The target is a flavodoxin-like domain-containing protein from Megasphaera.

Target sequence: MKALVLYSSETGRTKKLAEAVLSVLPANTDFLPMEEAPESFDDYDIVFAGIWFLNLKLDEKSRSLLPRLKAKKVALFATMHRDLFSDDISKNLRQAVELLPEGVWVAGTHVVYVDESMAEIPLGVDELLDTETVKNFAENTYSRIENNPAA

Starting minibinder sequence: SAEAERERRAAEIRARNRERFPTEEAKREYGERVARSAGLFEEPPEVILQVRERGVFTLSLYPAPGSKIRRRR

The two are predicted to dock like this:
């Protein structure tokens, strides 16, 4: 099985999550920013795509890539910013998933909420981001695929 | 100081999350509500919500094998 990890990142937070995802995947896993994504995804059994939302809007790199992400399987991991008091998690997730081409199997979704107020404190990214849960997400998603190859 | 301000904000976030997610059942119900509201999959996915320190919480959805995306217009 061969995986690709793609990420869209402006502040480095989504990239840190993507690095954590990569750390639990096979050594031959490819790791690229979305602007360097290949034209074809046929070589991959699964693509993990790291995306982010600000003010209820999907980032522009992801908005451009997801409609052409014609992969066998896709897993999304996302950071959300400035969405404190609504069920906007569901709206944001739907916004992203609905961009994916027909026929793509979504193998999982993972959302990390990051409080805007804490983003203004000069801290290391690891102190603000919990990467343990995204590693577990990647491991579980990959394991589920291994145990249930395309049916 | 920067450290003191960070601790104040962390305490406020923890109190807010304690109020929002007082029990494991409340966390489960929230995650299930989000999954239902999103309607991403034709069959209900497995849902895991975790509340972490400093106000970070995460939500994972694991669809059943072969579960299709529910599309809207």
């Amino acid at each position: 099985m061969k995986a690709l990890v793609l990420y869209s990142s402006e502040t480095g937070r989504t990239k840190k999550l993507a690095e954590a995802v990569l750390s639990v995947l096979p050594a031959n896993t490819d790791f690229l920013p979305m602007e360097e994504a290949p034209e074809s995804f046929d070589d991959y059994d699964i693509v993990f795509a790291g995306i982010w939302f600000l003010n209820l809007k999907l980032d522009e790199k992801s908005r451009s890539l997801l409609p052409r992400l014609k992969a066998k399987k896709v897993a999304l991991f996302a950071t959300m910013h400035r969405d404190l008091f609504s069920d906007d998690i569901s709206k944001n997730l739907r916004q992203a998933v609905e961009l994916l081409p027909e026929g793509v199997w979504v193998a999982g979704t993972h959302v990390v909420y990051v409080d805007e107020s804490m983003a203004e404190i000069p801290l290391g990214v690891d102190e603000l981001l919990d990467t343990e849960t995204v590693k577990n997400f990647a491991e579980n998603t990959y394991s589920r695929i291994e145990n249930n190859p395309a049916a | 100081s920067a450290e003191a301000e960070r601790e104040r904000r962390a305490a406020e976030i923890r109190a807010r999350n304690r109020e929002r997610f007082p029990t494991e059942e409340a966390k489960r119900e929230y995650g299930e509500r989000v999954a239902r509201s999103a309607g991403l999959f034709e069959e209900p996915p497995e849902v895991i919500l975790q509340v972490r320190e400093r106000g970070v919480f995460t939500l994972s959805l694991y669809p059943a094998p072969g579960s299709k995306i529910r599309r809207r217009r």

Every structure and binding outcome described here is a computational prediction, not a measurement.

Introducing Arg16→Asn into the binder's first helix leaves its predicted affinity about the same. Arginine rests against target Phe85 and forms a salt bridge with target Asp115, whereas the shorter asparagine keeps no lasting contact. Binder Arg20 takes over the bridge, which may cushion the loss. The starting design remains the current lead.

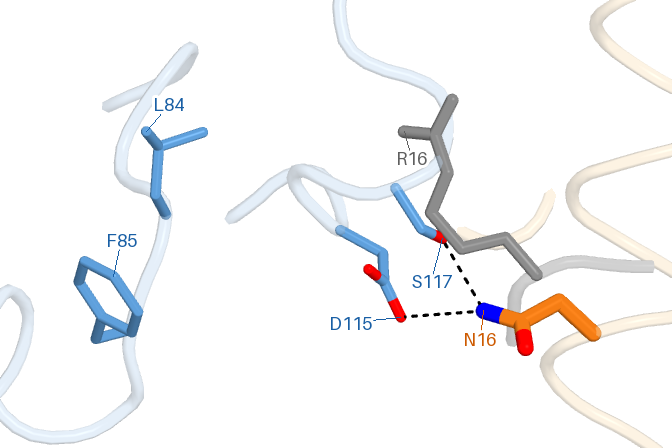
Arg16→Asn is shown with the old side chain in gray, the new one in orange, and target Leu84, Phe85, Asp115 and Ser117 in blue. Here and below, any dashes link polar atoms that lie close in one sampled model; only those that persist from model to model count as bonds in the text.

Applied to the second helix, Arg33→Val is predicted to benefit binding. Arginine has no stable partner on the target, and valine only grazes target Ile89. The binder shifts, however: its Arg36 pairs with target Asp87, and its Gly55 makes a backbone hydrogen bond with target Asp115. Although some helix packing is lost, this rearrangement may matter more than valine's own contact. The variant becomes the current lead.

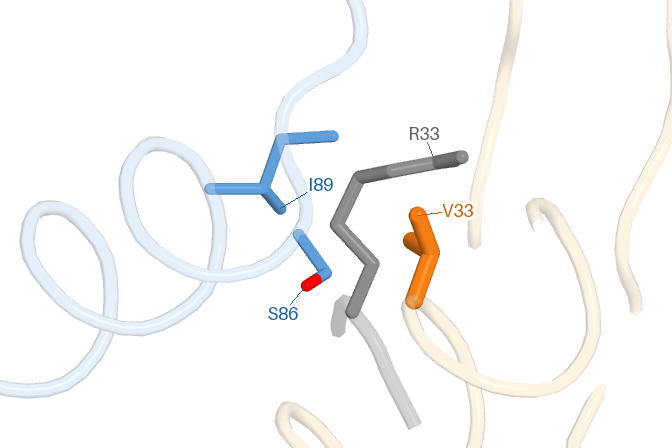
Arg33→Val is shown near target Ser86 and Ile89, with the old binder laid onto the new pose.

Calculations indicate that Ser37→Asp, in the same helix, disfavors complex formation. Serine lightly touches target Ile89, Ser90 and Leu93, while aspartate brushes only Ser90. The pose moves, and the binder's salt bridges to target Asp87 and Glu132 break. A carboxylate is probably costly to place beside this partly nonpolar patch, and serine stays.

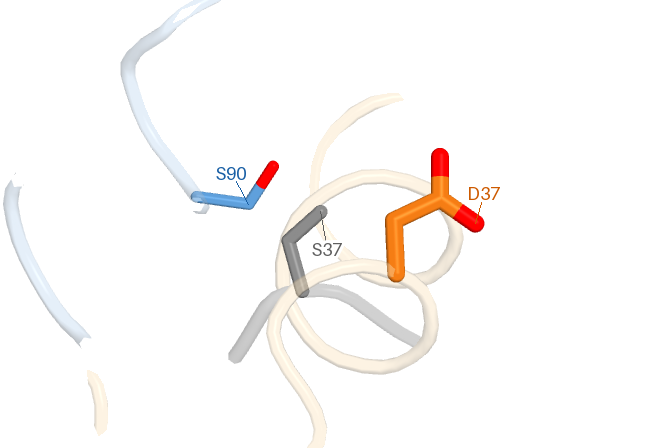
Ser37→Asp is shown beside target Ser90, with the old binder laid onto the new pose.

Introducing Arg36→Lys one position earlier leaves modelled affinity essentially unchanged. Lysine preserves the salt bridge to target Asp87 and also lies against that residue, suggesting that either positive side chain can serve. The current lead keeps arginine.

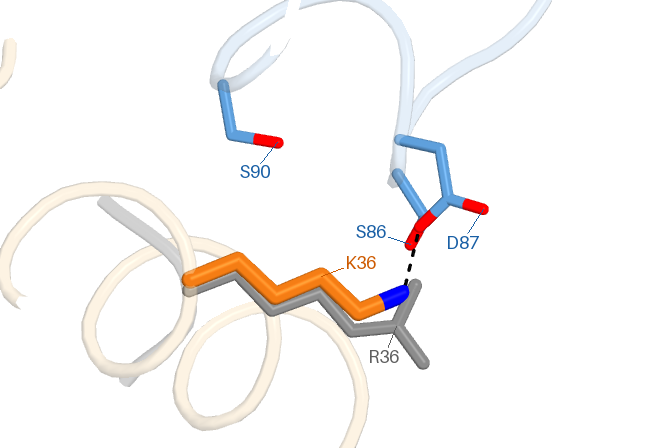
Arg36→Lys is shown with target Ser86, Asp87 and Ser90.

In the binder's second strand, Phe57→Pro is predicted to be detrimental. Phenylalanine contacts target Leu84, Ile89 and Tyr113, and its backbone hydrogen-bonds to that of Tyr113. Proline retains only the Leu84 contact, and as the pose shifts, binder Gly55 loses its bond to target Asp115. Proline lacks an amide hydrogen and restricts the backbone, so disrupted strand pairing is the likely cause. The mutation is dropped.

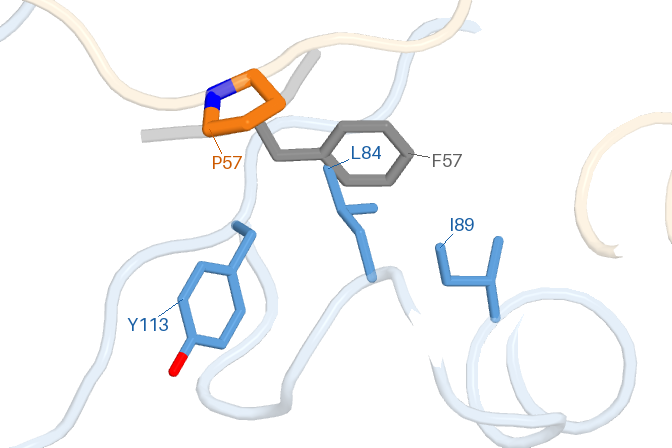
Phe57→Pro is shown with target Leu84, Ile89 and Tyr113.

Calculations indicate that Ile69→Pro, in the binder's C-terminal loop, favors complex formation. Isoleucine leans on target Val97, whereas proline meets target Trp105 in an altered pose. Binder Arg9 gains a salt bridge to target Glu120, while the one to target Asp87 is lost. Proline rings often sit well against aromatic faces, which may help here, though that effect cannot be separated from the wider movement. This variant becomes the current lead.

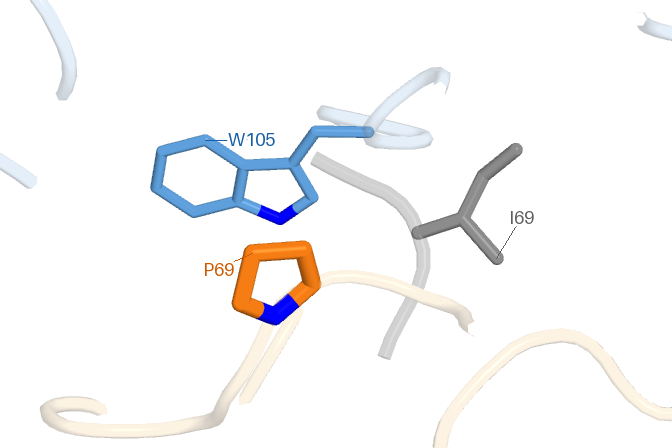
Ile69→Pro is shown beside target Trp105, with the old binder laid onto the new pose.

Introducing Ser60→Asp into the second strand makes little difference to predicted affinity. Both residues hydrogen-bond to target His110, and aspartate also reaches target Phe137. The preserved bond may explain why the charge is tolerated. Serine is retained.

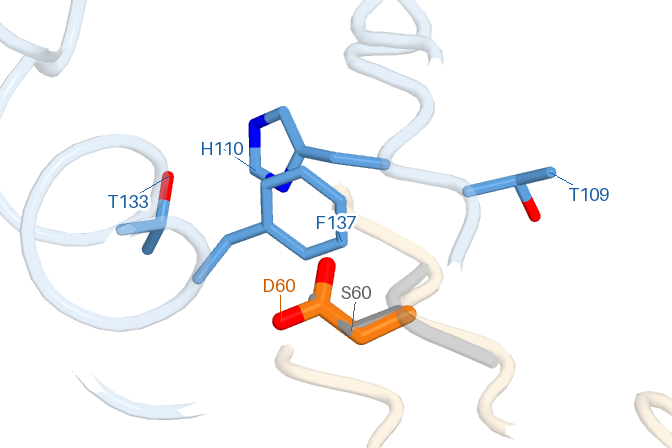
Ser60→Asp is shown with target Thr109, His110, Thr133 and Phe137.

Applied to the same strand, Phe57→Val is predicted to benefit binding. Valine trades the ring's packing against target Ile89 and Tyr113 for contact with Leu84, but keeps the backbone bond to Tyr113. Binder Arg20 now meets target Phe85, and binder Tyr30 hydrogen-bonds to the backbone of target Leu84. Since proline also touches Leu84, the advantage plausibly comes from a compact, β-branched residue that sustains strand pairing. The variant becomes the current lead.

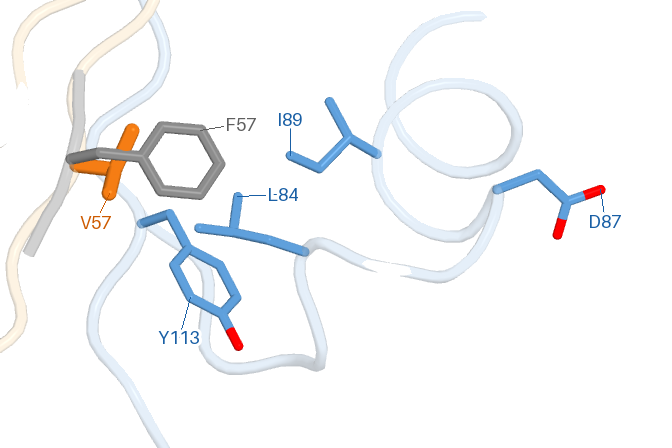
Phe57→Val is shown with target Leu84, Asp87, Ile89 and Tyr113.

Calculations indicate that Asn17→Met, in the first helix, is roughly neutral toward complex formation. Asparagine scarcely reaches target Leu84, while the longer, nonpolar methionine settles against both Leu84 and Phe85. Further contacts appear elsewhere, yet a fuller interface brings no clear predicted gain, and the mutation is not carried forward.

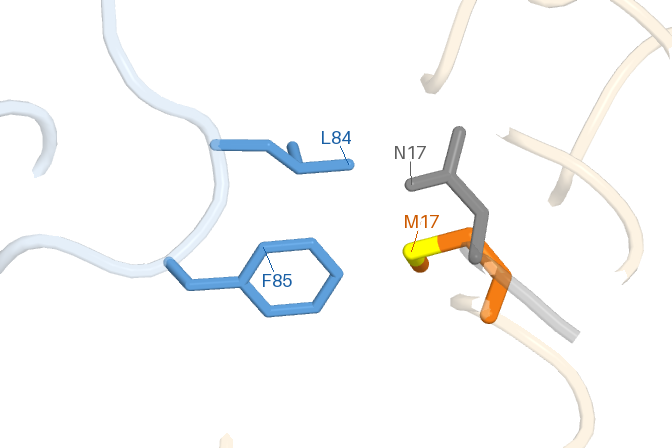
Asn17→Met is shown with target Leu84 and Phe85.

Introducing Leu59→Tyr into the second strand sharply lowers predicted affinity. Tyrosine preserves leucine's backbone bond to target Val111 and adds packing against target Ile89 and Val111. The binder is displaced, however, and its helices lose contacts with target Met118, Phe85 and Leu84. The larger, hydroxyl-bearing ring probably cannot fit without disturbing its surroundings. Leucine stays.

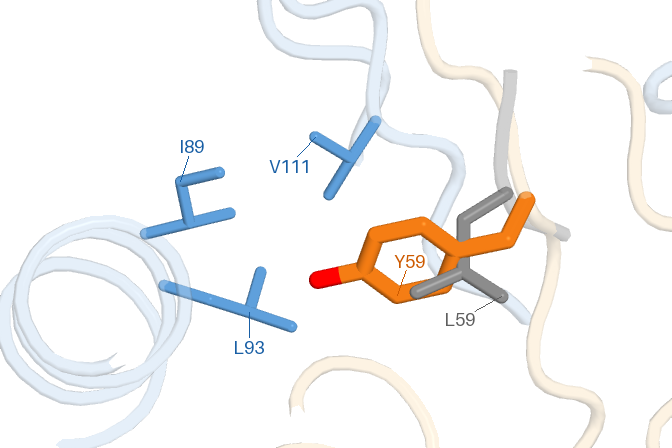
Leu59→Tyr is shown with target Ile89, Leu93 and Val111.

In the first strand, Glu46→Val is predicted to be neutral for binding. Glutamate forms a salt bridge with target Arg144, which valine merely skims. The ion pair appears dispensable, perhaps because its attraction barely repays the cost of shedding water. The current lead is unchanged.

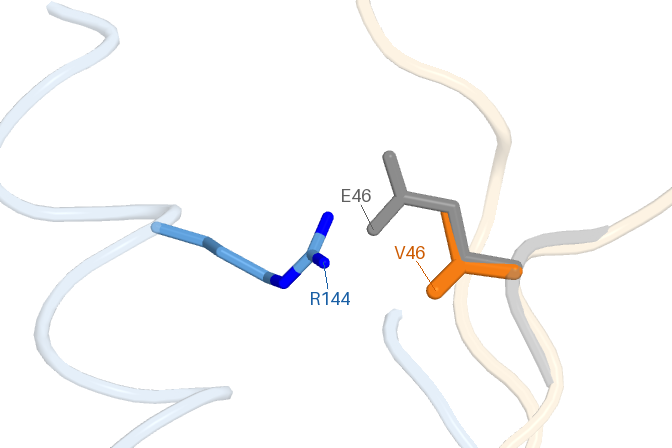
Glu46→Val is shown beside target Arg144.

Calculations indicate that Arg72→Leu, in the binder's tail, has little effect on complex formation. Arginine lies along target Val97 and Glu98, whereas leucine finds no persistent partner. These peripheral contacts seem to contribute little, and the mutation is set aside.

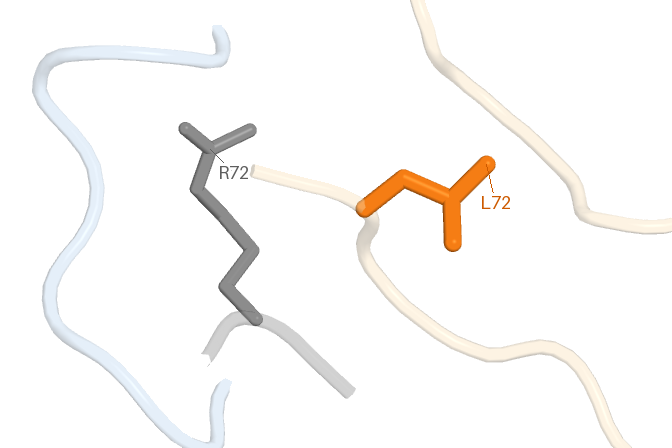
Arg72→Leu is shown with the old binder laid onto the new pose and no target residue close enough to draw.

Introducing Leu59→Gly into the second strand greatly decreases expected affinity. The backbone bond to target Val111 survives, and glycine's backbone adds a bond to target His110. Meanwhile, binder Tyr30 and Ala38 lose their contacts with target Leu84 and Ser90, respectively. Glycine may loosen the strand and leave a gap. Together with the tyrosine variant, this suggests that leucine's size and shape support the surrounding interface, and it is retained.

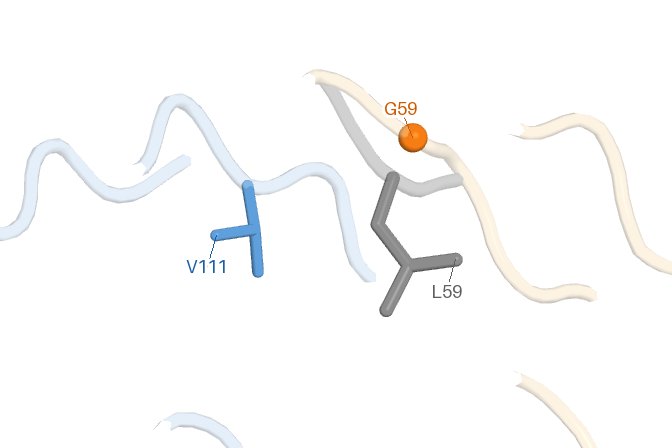
Leu59→Gly is shown beside target Val111.

At the binder's C-terminus, Arg73→Gln is predicted to be neutral. Arginine makes only glancing contact with target Glu102, and glutamine makes none that lasts, so there is apparently little to lose by removing the charge. The current lead stands.

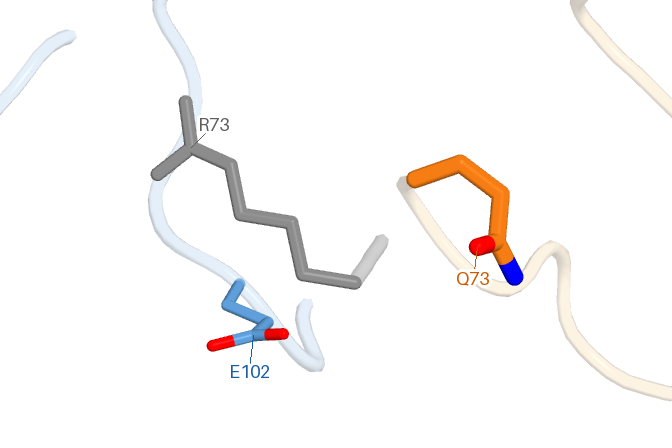
Arg73→Gln is shown near target Glu102.

Calculations indicate that Asn17→His, in the first helix, neither clearly favors nor disfavors complex formation. Where asparagine just brushes target Leu84, histidine packs against it and against target Asp115, to which it also hydrogen-bonds. As with methionine, the added contacts do not explain the flat outcome. Asparagine stays.

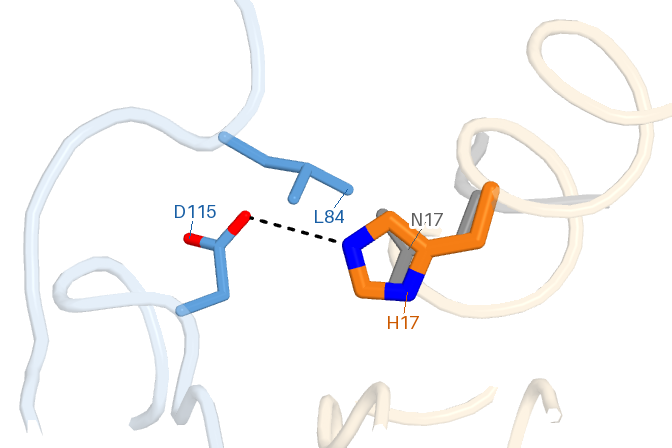
Asn17→His is shown with target Leu84 and Asp115.

Introducing Thr58→Tyr into the second strand decreases predicted affinity. Tyrosine keeps threonine's contacts with target His110, Val112 and Thr133, and extends to hydrogen-bond with the target backbone at Leu128 and Asp130. However, binder Arg52 loses its packing against target Thr133, as does binder Ile13 against target Met118. The ring may crowd a site better suited to small, β-branched threonine, and the mutation is not kept.

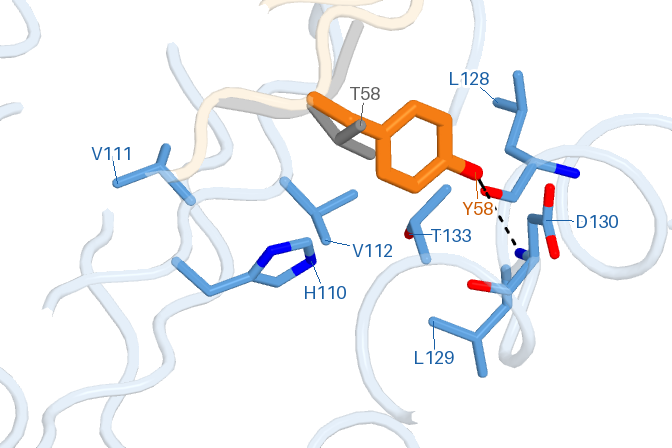
Thr58→Tyr is shown with target His110, Val111, Val112, Leu128, Leu129, Asp130 and Thr133.

The best design of the series carries Arg33→Val, Phe57→Val and Ile69→Pro. It is predicted to bind far better than the starting design, and its interface is modelled with confidence.

Final sequence: SAEAERERRAAEIRARNRERFPTEEAKREYGEVVARSAGLFEEPPEVILQVRERGVVTLSLYPAPGSKPRRRR

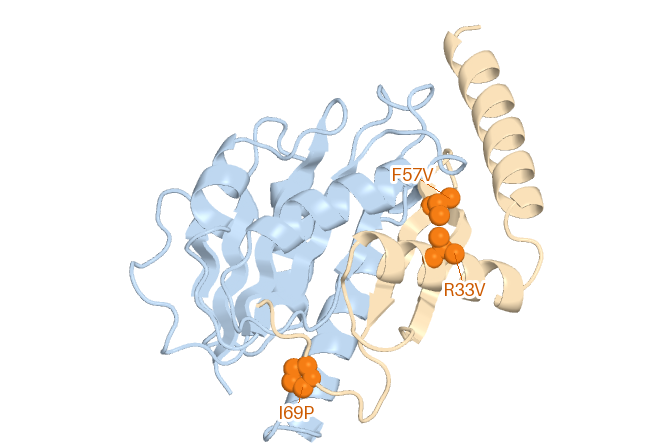
The whole final complex is shown with the target in pale blue, the binder in pale orange, and the side chains that differ from the start as orange spheres.

The predictions favor a binder whose second strand pairs with the target's strand, with backbone bonds from binder Val57, Leu59 and Leu61 to target Tyr113, Val111 and Thr109, extended by binder Gly55 to target Asp115. Side-chain fit along this stretch appears especially important. Among the residues compared, the binder does best with valine at 57, threonine at 58 and leucine at 59, while either serine or aspartate at 60 can hydrogen-bond to target His110.

Around that strand, the favored model places the binder's first helix against target Phe85, Asp115 and Met118, binder Ala38 and Leu40 against the target helix spanning Ser90 to Val97, and binder Tyr62 against target Phe137, Asn140 and Arg144. The predictions prefer valine to arginine at binder position 33, and favor proline at 69, beside target Trp105. They are largely indifferent to the mutations examined at binder positions 16, 17, 36, 46, 72 and 73. They argue against aspartate at 37, proline at 57, tyrosine at 58 and, most strongly, tyrosine or glycine at 59, even where the new residue adds contacts of its own.